Reading a blue copper protein's surface, one mutation at a time

The surface this binder covers is mostly loops. Near its middle lie P77, H78, P91 and L114, a largely nonpolar patch. F53 and I76 add more greasy surface, F111 comes from a neighboring strand, and charged residues are scattered around: D75 and D93 are acidic, while R85, K88 and K117 are basic. A good partner has to satisfy both characters at once.

The target is the blue (type 1) copper domain-containing protein from Alphaproteobacteria, a member of a family known for carrying electrons with a bound copper ion. The binder is a helical minibinder of 87 residues. All the structures and binding outcomes here come from computation, not from experiments, and whether any of these designs really binds is unknown.

Target sequence: MTLNFTRRHTLMSAAAALLLLAGRADAHDMTAMQTAQAAAAPVVANAVKIDNFSFQPAAIVVKPGTTVTWTNADDIPHTVTEADRTFKSPPLDTDDKWSHTFTEPGEYHYFCSLHSKMVGTVIVKP

Starting design: MSEEEELREAKRALKNFTREQLYEFDRLQDRPSERAIEDIEDKIRRFKRYMERNFPNTSSTFKRQVDYTLSLMREDLDDFRRRLRRQ

Modelled complex:
Amino acid sequence: MTLNFTRRHTLMSAAAALLLLAGRADAHDMTAMQTAQAAAAPVVANAVKIDNFSFQPAAIVVKPGTTVTWTNADDIPHTVTEADRTFKSPPLDTDDKWSHTFTEPGEYHYFCSLHSKMVGTVIVKP
Amino acid sequence: MSEEEELREAKRALKNFTREQLYEFDRLQDRPSERAIEDIEDKIRRFKRYMERNFPNTSSTFKRQVDYTLSLMREDLDDFRRRLRRQ
């Protein structure tokens, strides 16, 4: 069994940092990116546009049970990959959509598998 | 080939290469190995030469987009290698 996807809520930092370090910035870089995302106020939304190597909005807030839809508007394929792999989209070509339903409260940090500096956050609050 | 056709074909080549590498990077994240890193680096080098040889008349803006896209991949591979060697 690979490192647990069931620890998606609060364990992003520990297990995700190890796996992300294999393909991502180290724990310090993850903290810096998370801090930058937190400085941009989260938006209540259930849709994220992928454009210009970014997730827009970069941070969203939803209630448990919300389905969030990503749409790739970029000319380059991207993925939506959660740091602990609790969710992972296939490659999304231009205009492709992908959806995921968030049932458990927590913070879900995700990135594009190919562009690890391309990051986003879904905050699930009751 | 017209400039418009050349750009369209060059964009298609970049898109196809990027899609291929998304699959390879996803596998690398699940099962990192030095060999897999080296294979992808070699593909990136060959793809850059392929683009230069086959699409020389594309705009400087598009050439920068290619370079940026490939540089992000190289940066991620360097991170992969550093972490693999520490373990």

Each mutant below is built on the working design, meaning the best one so far, and is compared with it.

Q: The starting design has no reliably modelled position on the target. E75 is an acidic residue in helix 3. What happens with E75D, which keeps the charge but shortens the side chain?

A: Predicted binding is unchanged, and the working design stays as it is. Neither version is placed confidently on the target, so there are no contacts to compare. All that can be said is that this small change, acid for acid, makes no visible difference here.

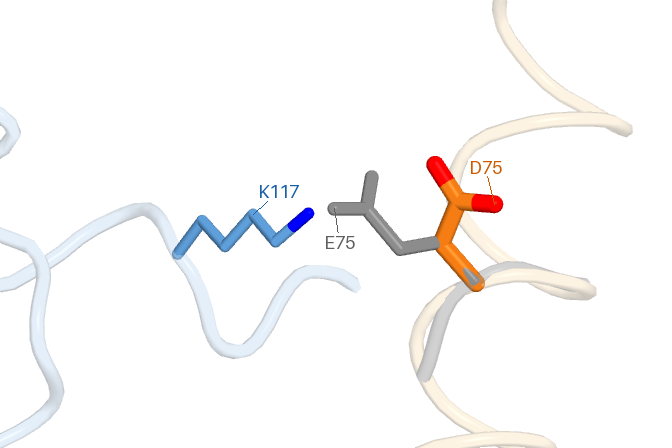
Close-up of E75D, with the old side chain in gray, the new one in orange and the target's K117 in blue. The close-ups each come from a single predicted structure, whose polar contacts are dashed; some don't hold up in repeat predictions, and the text doesn't count them.

Q: Two mutations come together next: L22M in helix 1 and Y68K in helix 3. One swaps a nonpolar side chain for a longer, more flexible one, and the other trades an aromatic ring for a positive charge. Do they help?

A: This mutant outperforms the starting design in silico and becomes the working design. It also has a confident modelled pose. M22 lies against the target's P77, H78, T79, P91 and L114, while K68 rests along F53. A flexible, nonpolar methionine plausibly suits such an uneven, mostly greasy patch, but the two mutations were made together, so neither can claim the gain.

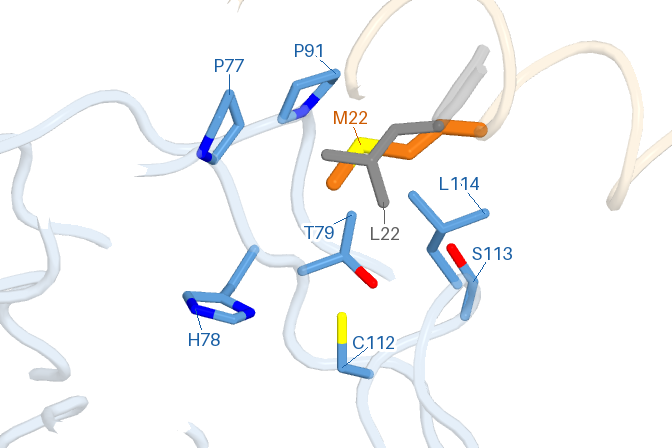
Close-up of L22M, with the target's P77, H78, T79, P91, C112, S113 and L114.

Q: R46 sits in helix 2. What does reversing its charge with R46E do?

A: The mutant ranks about level with the working design, which is kept. Neither the arginine nor the glutamate has a lasting contact with the target. A residue this far from the interface probably has little direct say in binding, even when its charge flips.

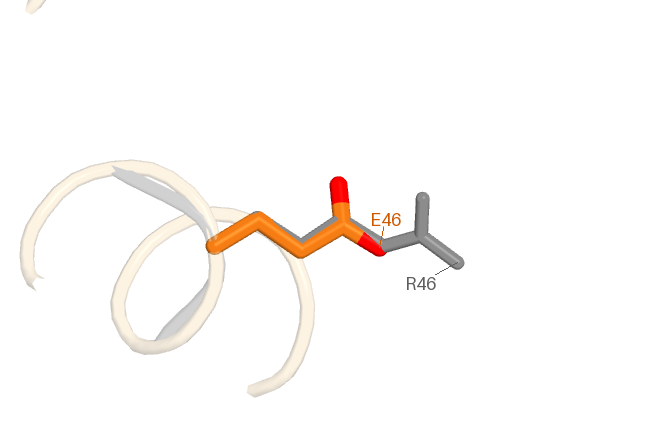
Close-up of R46E, where no target residue is close enough to be drawn.

Q: T18, in helix 1, touches the target's P77 and L114. Would the larger, fully nonpolar side chain of T18I be better there?

A: It makes no real difference to predicted binding, so T18 stays. I18 keeps P77 and L114 and adds P91, but the whole pose shifts. L14 now meets P77, M22 reaches K88, and D26 forms a salt bridge with R85. In exchange, R19 loses P77 and its salt bridge with D93, and M22 loses P77. The gains and losses may roughly cancel.

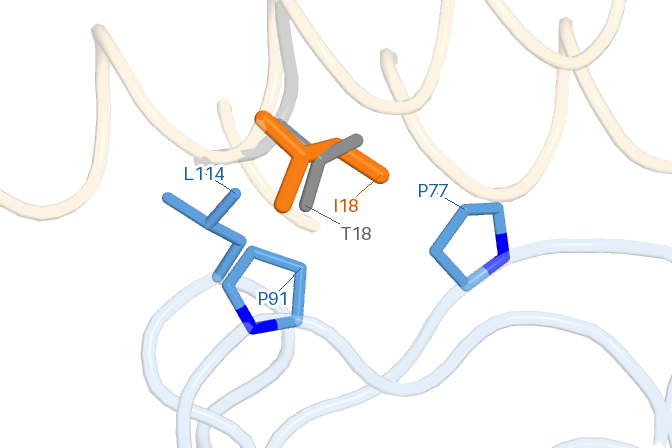
Close-up of T18I, with the target's P77, P91 and L114.

Q: F25 in helix 1 sits against L114, and L72 in helix 3 sits against F53 and H115. What if both are trimmed to valine, as F25V and L72V?

A: This mutant is predicted to bind worse, and it is set aside. It also loses its confident pose, so the new valines can't be assigned contacts. Both are smaller than the residues they replace, and lost nonpolar contact is a reasonable suspect. The pair doesn't show which position matters more.

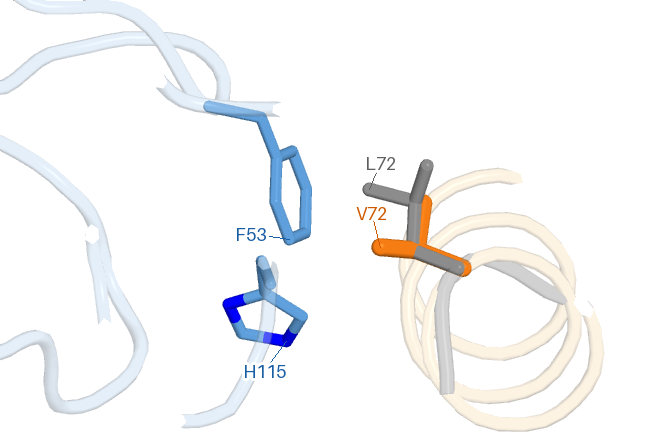
Close-up of L72V, laid onto the earlier design's pose, with the target's F53 and H115.

Q: Helix 3 also carries T69, which touches I76, and E75, which comes only marginally near K117. What do two new positive charges, T69R and E75K, do?

A: They are predicted to diminish binding by a large margin, and the working design stands. The mutant has no confident pose. E75K puts a positive charge where the working design has a negative one near the target's lysine, so repulsion may contribute. T69R also brings a bulky charged side chain to a spot beside nonpolar I76, and the two effects can't be separated.

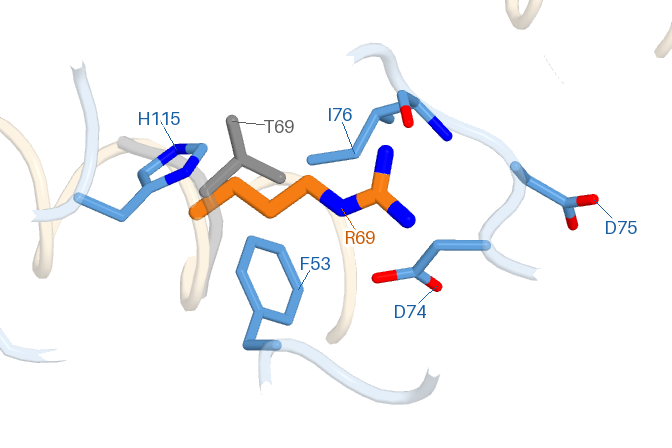
Close-up of T69R, laid onto the earlier design's pose, with the target's F53, D74, D75, I76 and H115.

Q: L72 and D76 are neighbors on helix 3. The leucine meets F53 and H115, while the aspartate hydrogen-bonds to S116, both to its side chain and to its backbone. What if their characters are swapped, with L72T and D76L?

A: Predicted binding is reduced, and neither mutation is kept. Confidence in the pose is lost too. The mutant puts a more polar residue beside F53 and a nonpolar one where the aspartate had its hydrogen bonds, which looks like a mismatch on both counts. How much each contributes is unknown.

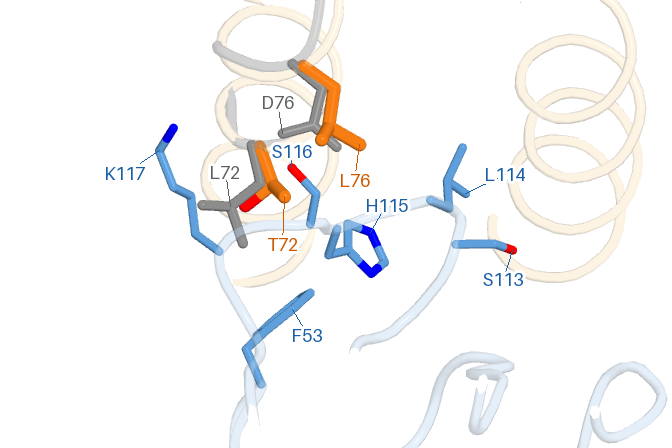
Close-up of D76L and L72T, laid onto the earlier design's pose, with the target's F53, S113, L114, H115, S116 and K117.

Q: Still on helix 3, Q65 only grazes D75 and I76, while D79 makes a salt bridge with K117. What do Q65L and D79E do together?

A: The pair is predicted to boost binding and is carried forward into the working design. L65 now nestles against F53 and I76, a natural match between nonpolar side chains. E79, by contrast, has no lasting contact, so the salt bridge to K117 is gone. The leucine's new contacts are the likelier source of the gain, though the pairing leaves that unproven.

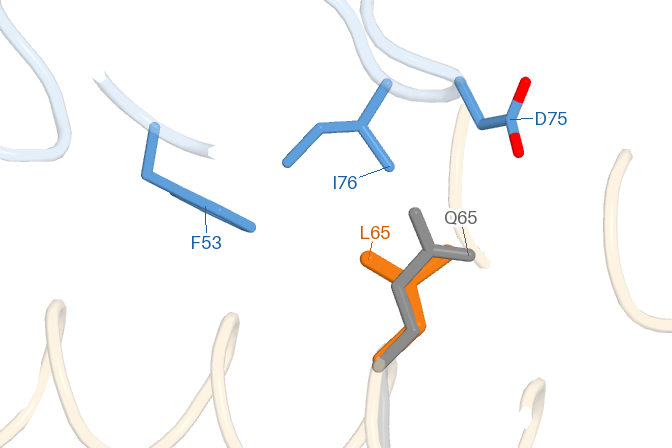
Close-up of Q65L, with the target's F53, D75 and I76.

Q: Position 25 comes up again, this time alone. What does F25L do when the aromatic ring against L114 becomes a smaller leucine?

A: The mutant ranks on a par with the working design, so F25 remains. L25 still touches L114. Nearby, D26 gains a salt bridge with R85 and a contact with S113, while Q21 loses L114 and M22 loses P77 and H78. Leucine seems able to do the local job, with the changes around it perhaps offsetting one another.

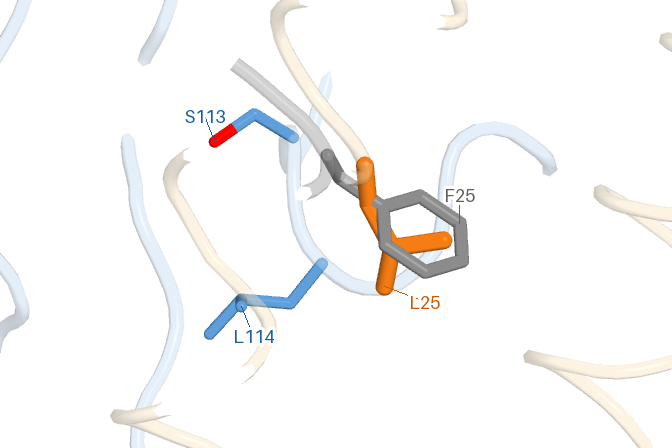
Close-up of F25L, with the target's S113 and L114.

Q: Q29, in helix 1, hydrogen-bonds to the target's R85. What happens with Q29R, which sets a positive charge near another one?

A: The mutant ranks better and becomes the working design. R29 does sit close to R85, an unfavorable pairing of like charges. But it also lies against F111 and S113 and hydrogen-bonds to the backbone of S113. Those new contacts may more than pay for the repulsion.

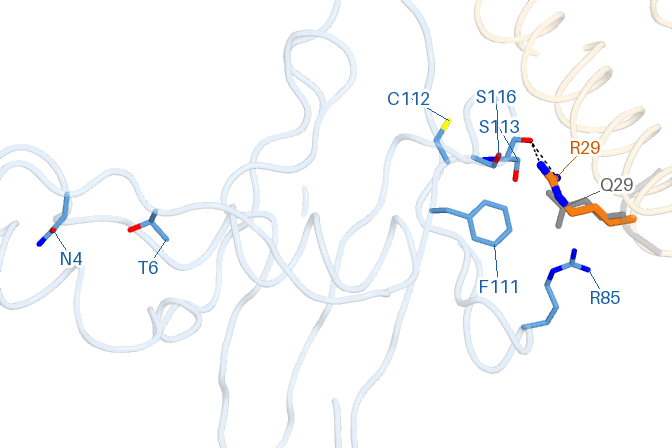
Close-up of Q29R, with the target's N4, T6, R85, F111, C112, S113 and S116.

Q: K15, also in helix 1, touches P77 and forms a salt bridge with D93. Can an aromatic side chain, K15Y, replace it?

A: Predicted binding holds steady, and K15 is retained. Y15 gives up the salt bridge but touches D75, I76, P77 and D93, with hydrogen bonds to T94 and to the backbone of D75. Q21 loses its contact with L114. Tyrosine's wider set of contacts may simply compensate for the lost charge pairing.

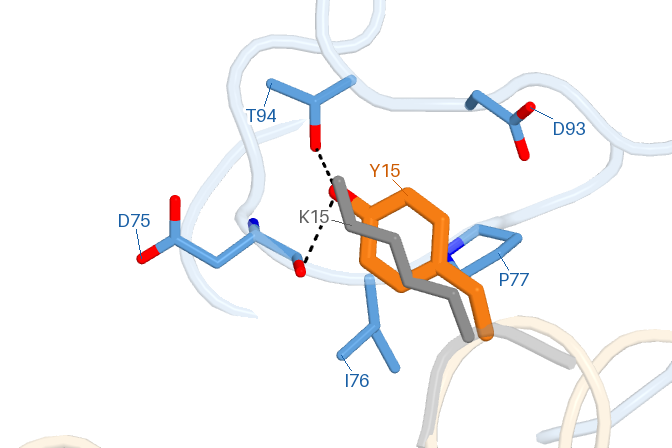
Close-up of K15Y, with the target's D75, I76, P77, D93 and T94.

Q: What does D76N do, removing the charge at position 76 but keeping a polar side chain of similar size?

A: It leaves the predicted ranking about where it was, so D76 stays. N76 still hydrogen-bonds to S116, and now to the backbones of S113 and L114 as well, but no longer to that of S116. Elsewhere, Q21 and M73 lose L114, and R29 loses its contact with S113. Hydrogen-bonding ability may matter more here than the negative charge.

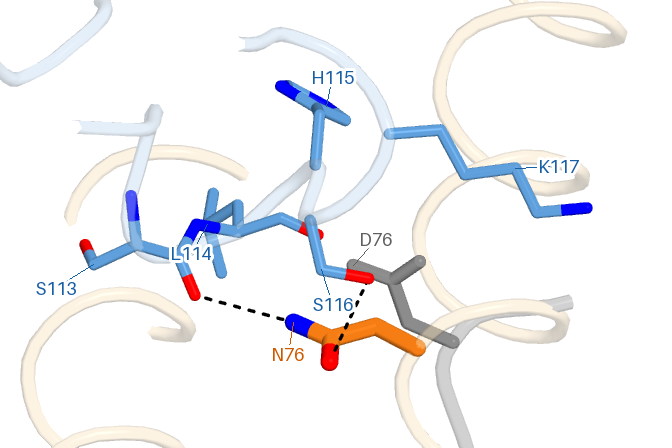
Close-up of D76N, with the target's S113, L114, H115, S116 and K117.

Q: R29 now lies near R85, F111 and S113. Would R29Y, an uncharged aromatic, be more comfortable beside that arginine?

A: The mutant underperforms the working design in silico, and R29 is kept. Y29 rests against R85 and F111 without the like-charge problem, but its contact with S113 and the hydrogen bond to that residue's backbone are gone, and the pose shifts. The lost hydrogen bond is a plausible reason for the drop.

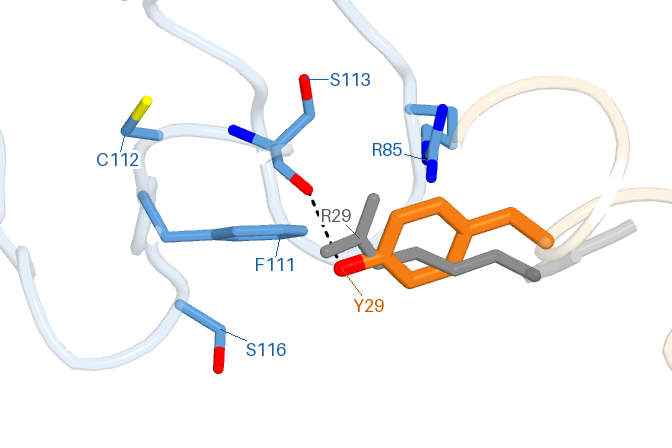
Close-up of R29Y, with the target's R85, F111, C112, S113 and S116.

Q: R19, in helix 1, touches P77 and P91 and makes a salt bridge with D93. Does the charge matter, or will R19M do?

A: Binding is predicted to be about equal, and the arginine stays. M19 keeps both prolines but can't pair with D93. K15 picks up a contact with D93 instead, which may soften the loss.

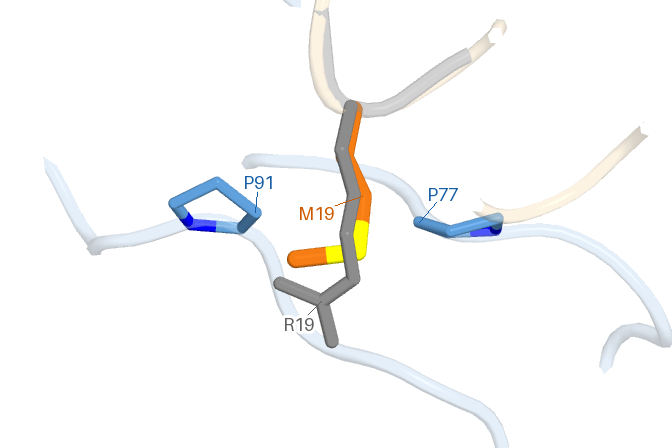
Close-up of R19M, with the target's P77 and P91.

Q: T18I returns, now in a working design that also carries L65, E79 and R29. Does the changed background alter the result?

A: This time the mutant is predicted to bind better, and I18 is carried forward. It touches I76 as well as P77 and L114, and K15 gains D93 while Q21 loses L114. The nonpolar side chain suits these nonpolar neighbors, and unlike the earlier attempt, no overall shift in pose accompanies it. That may be why the same mutation fares differently.

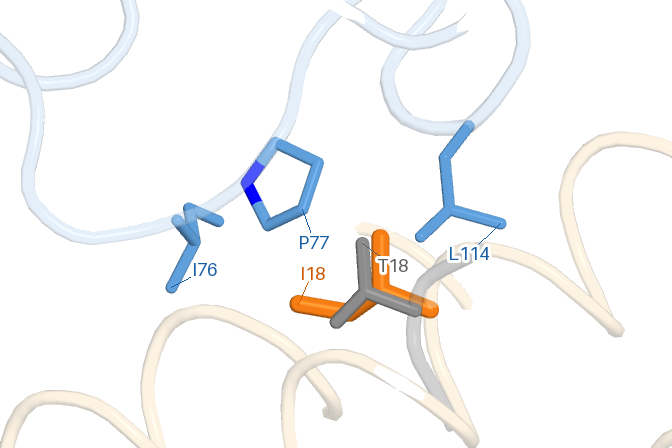
Close-up of T18I, with the target's I76, P77 and L114.

Q: Two conservative mutations come next. Q21N shortens a helix 1 side chain that only skims L114, and K68R keeps the positive charge beside N52 and F53. Are they harmless?

A: The mutant ranks worse, and both are dropped. The contacts don't really explain it: N21 still skims L114, and R68 keeps both the hydrogen bond to N52 and the contact with F53. The one recorded loss is R29's contact with S113. Which mutation is responsible remains open.

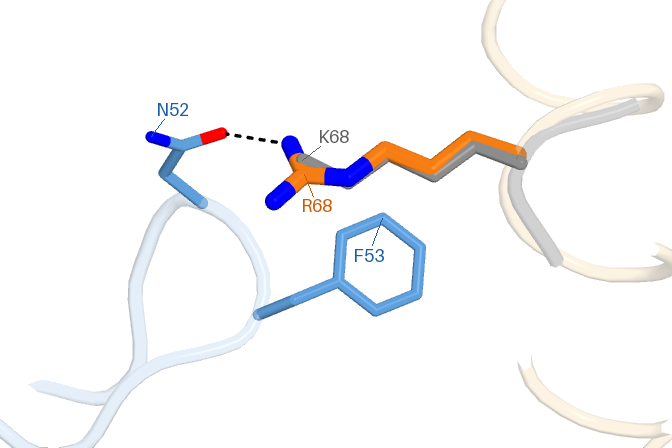
Close-up of K68R, with the target's N52 and F53.

Q: F25L also returns, now alongside R29 and I18. Does leucine fare any differently against L114?

A: Yes, predicted binding is improved, and L25 joins the working design. L25 still touches L114, and T69 now does too. L14 loses I76, and K68 loses its hydrogen bond to N52. The smaller side chain may let the neighboring helix sit more comfortably over L114, but that is only an inference.

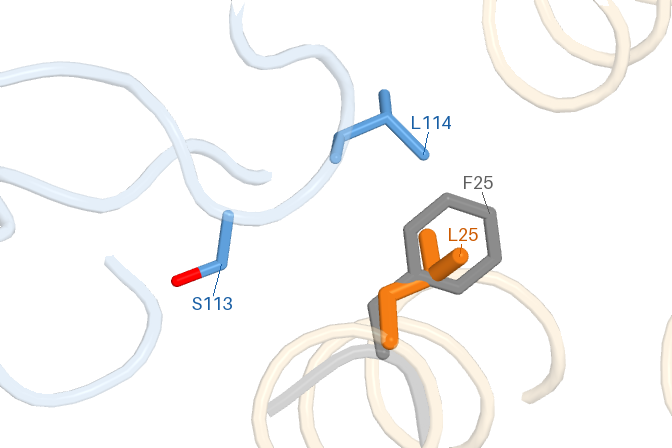
Close-up of F25L, with the target's S113 and L114.

That last mutant is the overall best, and it ranks far better than the starting design in silico. It differs from the start by T18I, L22M, F25L, Q29R, Q65L, Y68K and D79E.

Final design: MSEEEELREAKRALKNFIREQMYELDRLRDRPSERAIEDIEDKIRRFKRYMERNFPNTSSTFKRLVDKTLSLMREDLDEFRRRLRRQ

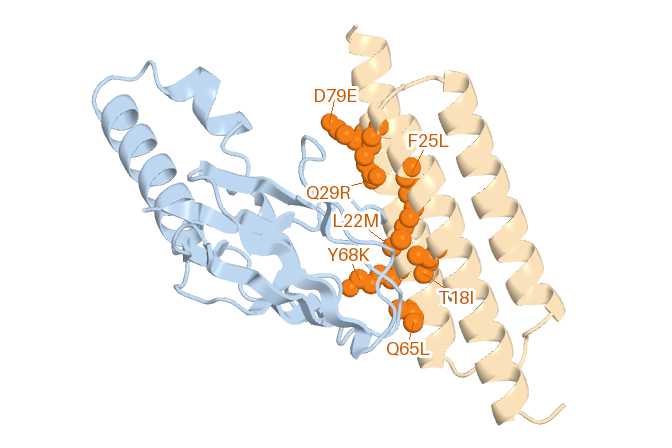
The whole final complex, with the target in pale blue, the binder in pale orange and the side chains that differ from the start as orange spheres.

So what does this target want from a binder? The predictions favor two helices, 1 and 3, that bring nonpolar side chains to the center and polar ones to the edges. On helix 1, positions 18, 22 and 25 cover I76, P77, P91 and L114. Isoleucine at 18 and leucine at 25 each ranked level in one background and better in a later one, so their value depends on the surroundings. Methionine at 22 looks suitable, though it was only tested alongside Y68K.

On helix 3, positions 65 and 72 face F53, and leucine is favored at both. The evidence comes from paired mutations, but valine and threonine at 72 each appeared in a mutant that ranked worse. Position 76 calls for a side chain that can hydrogen-bond around S116: aspartate and asparagine rank alike, while leucine appeared in a losing pair. Position 29 favors arginine over both glutamine and tyrosine, apparently for its contacts with S113, despite R85 nearby. Positions 15 and 19 are more tolerant, since losing the positive charge at either one left the ranking level.

The predictions advise against trimming or polarizing the nonpolar contacts, and against adding positive charge around positions 69 and 75, near I76 and K117. They also suggest retesting a neutral mutation once its surroundings have changed.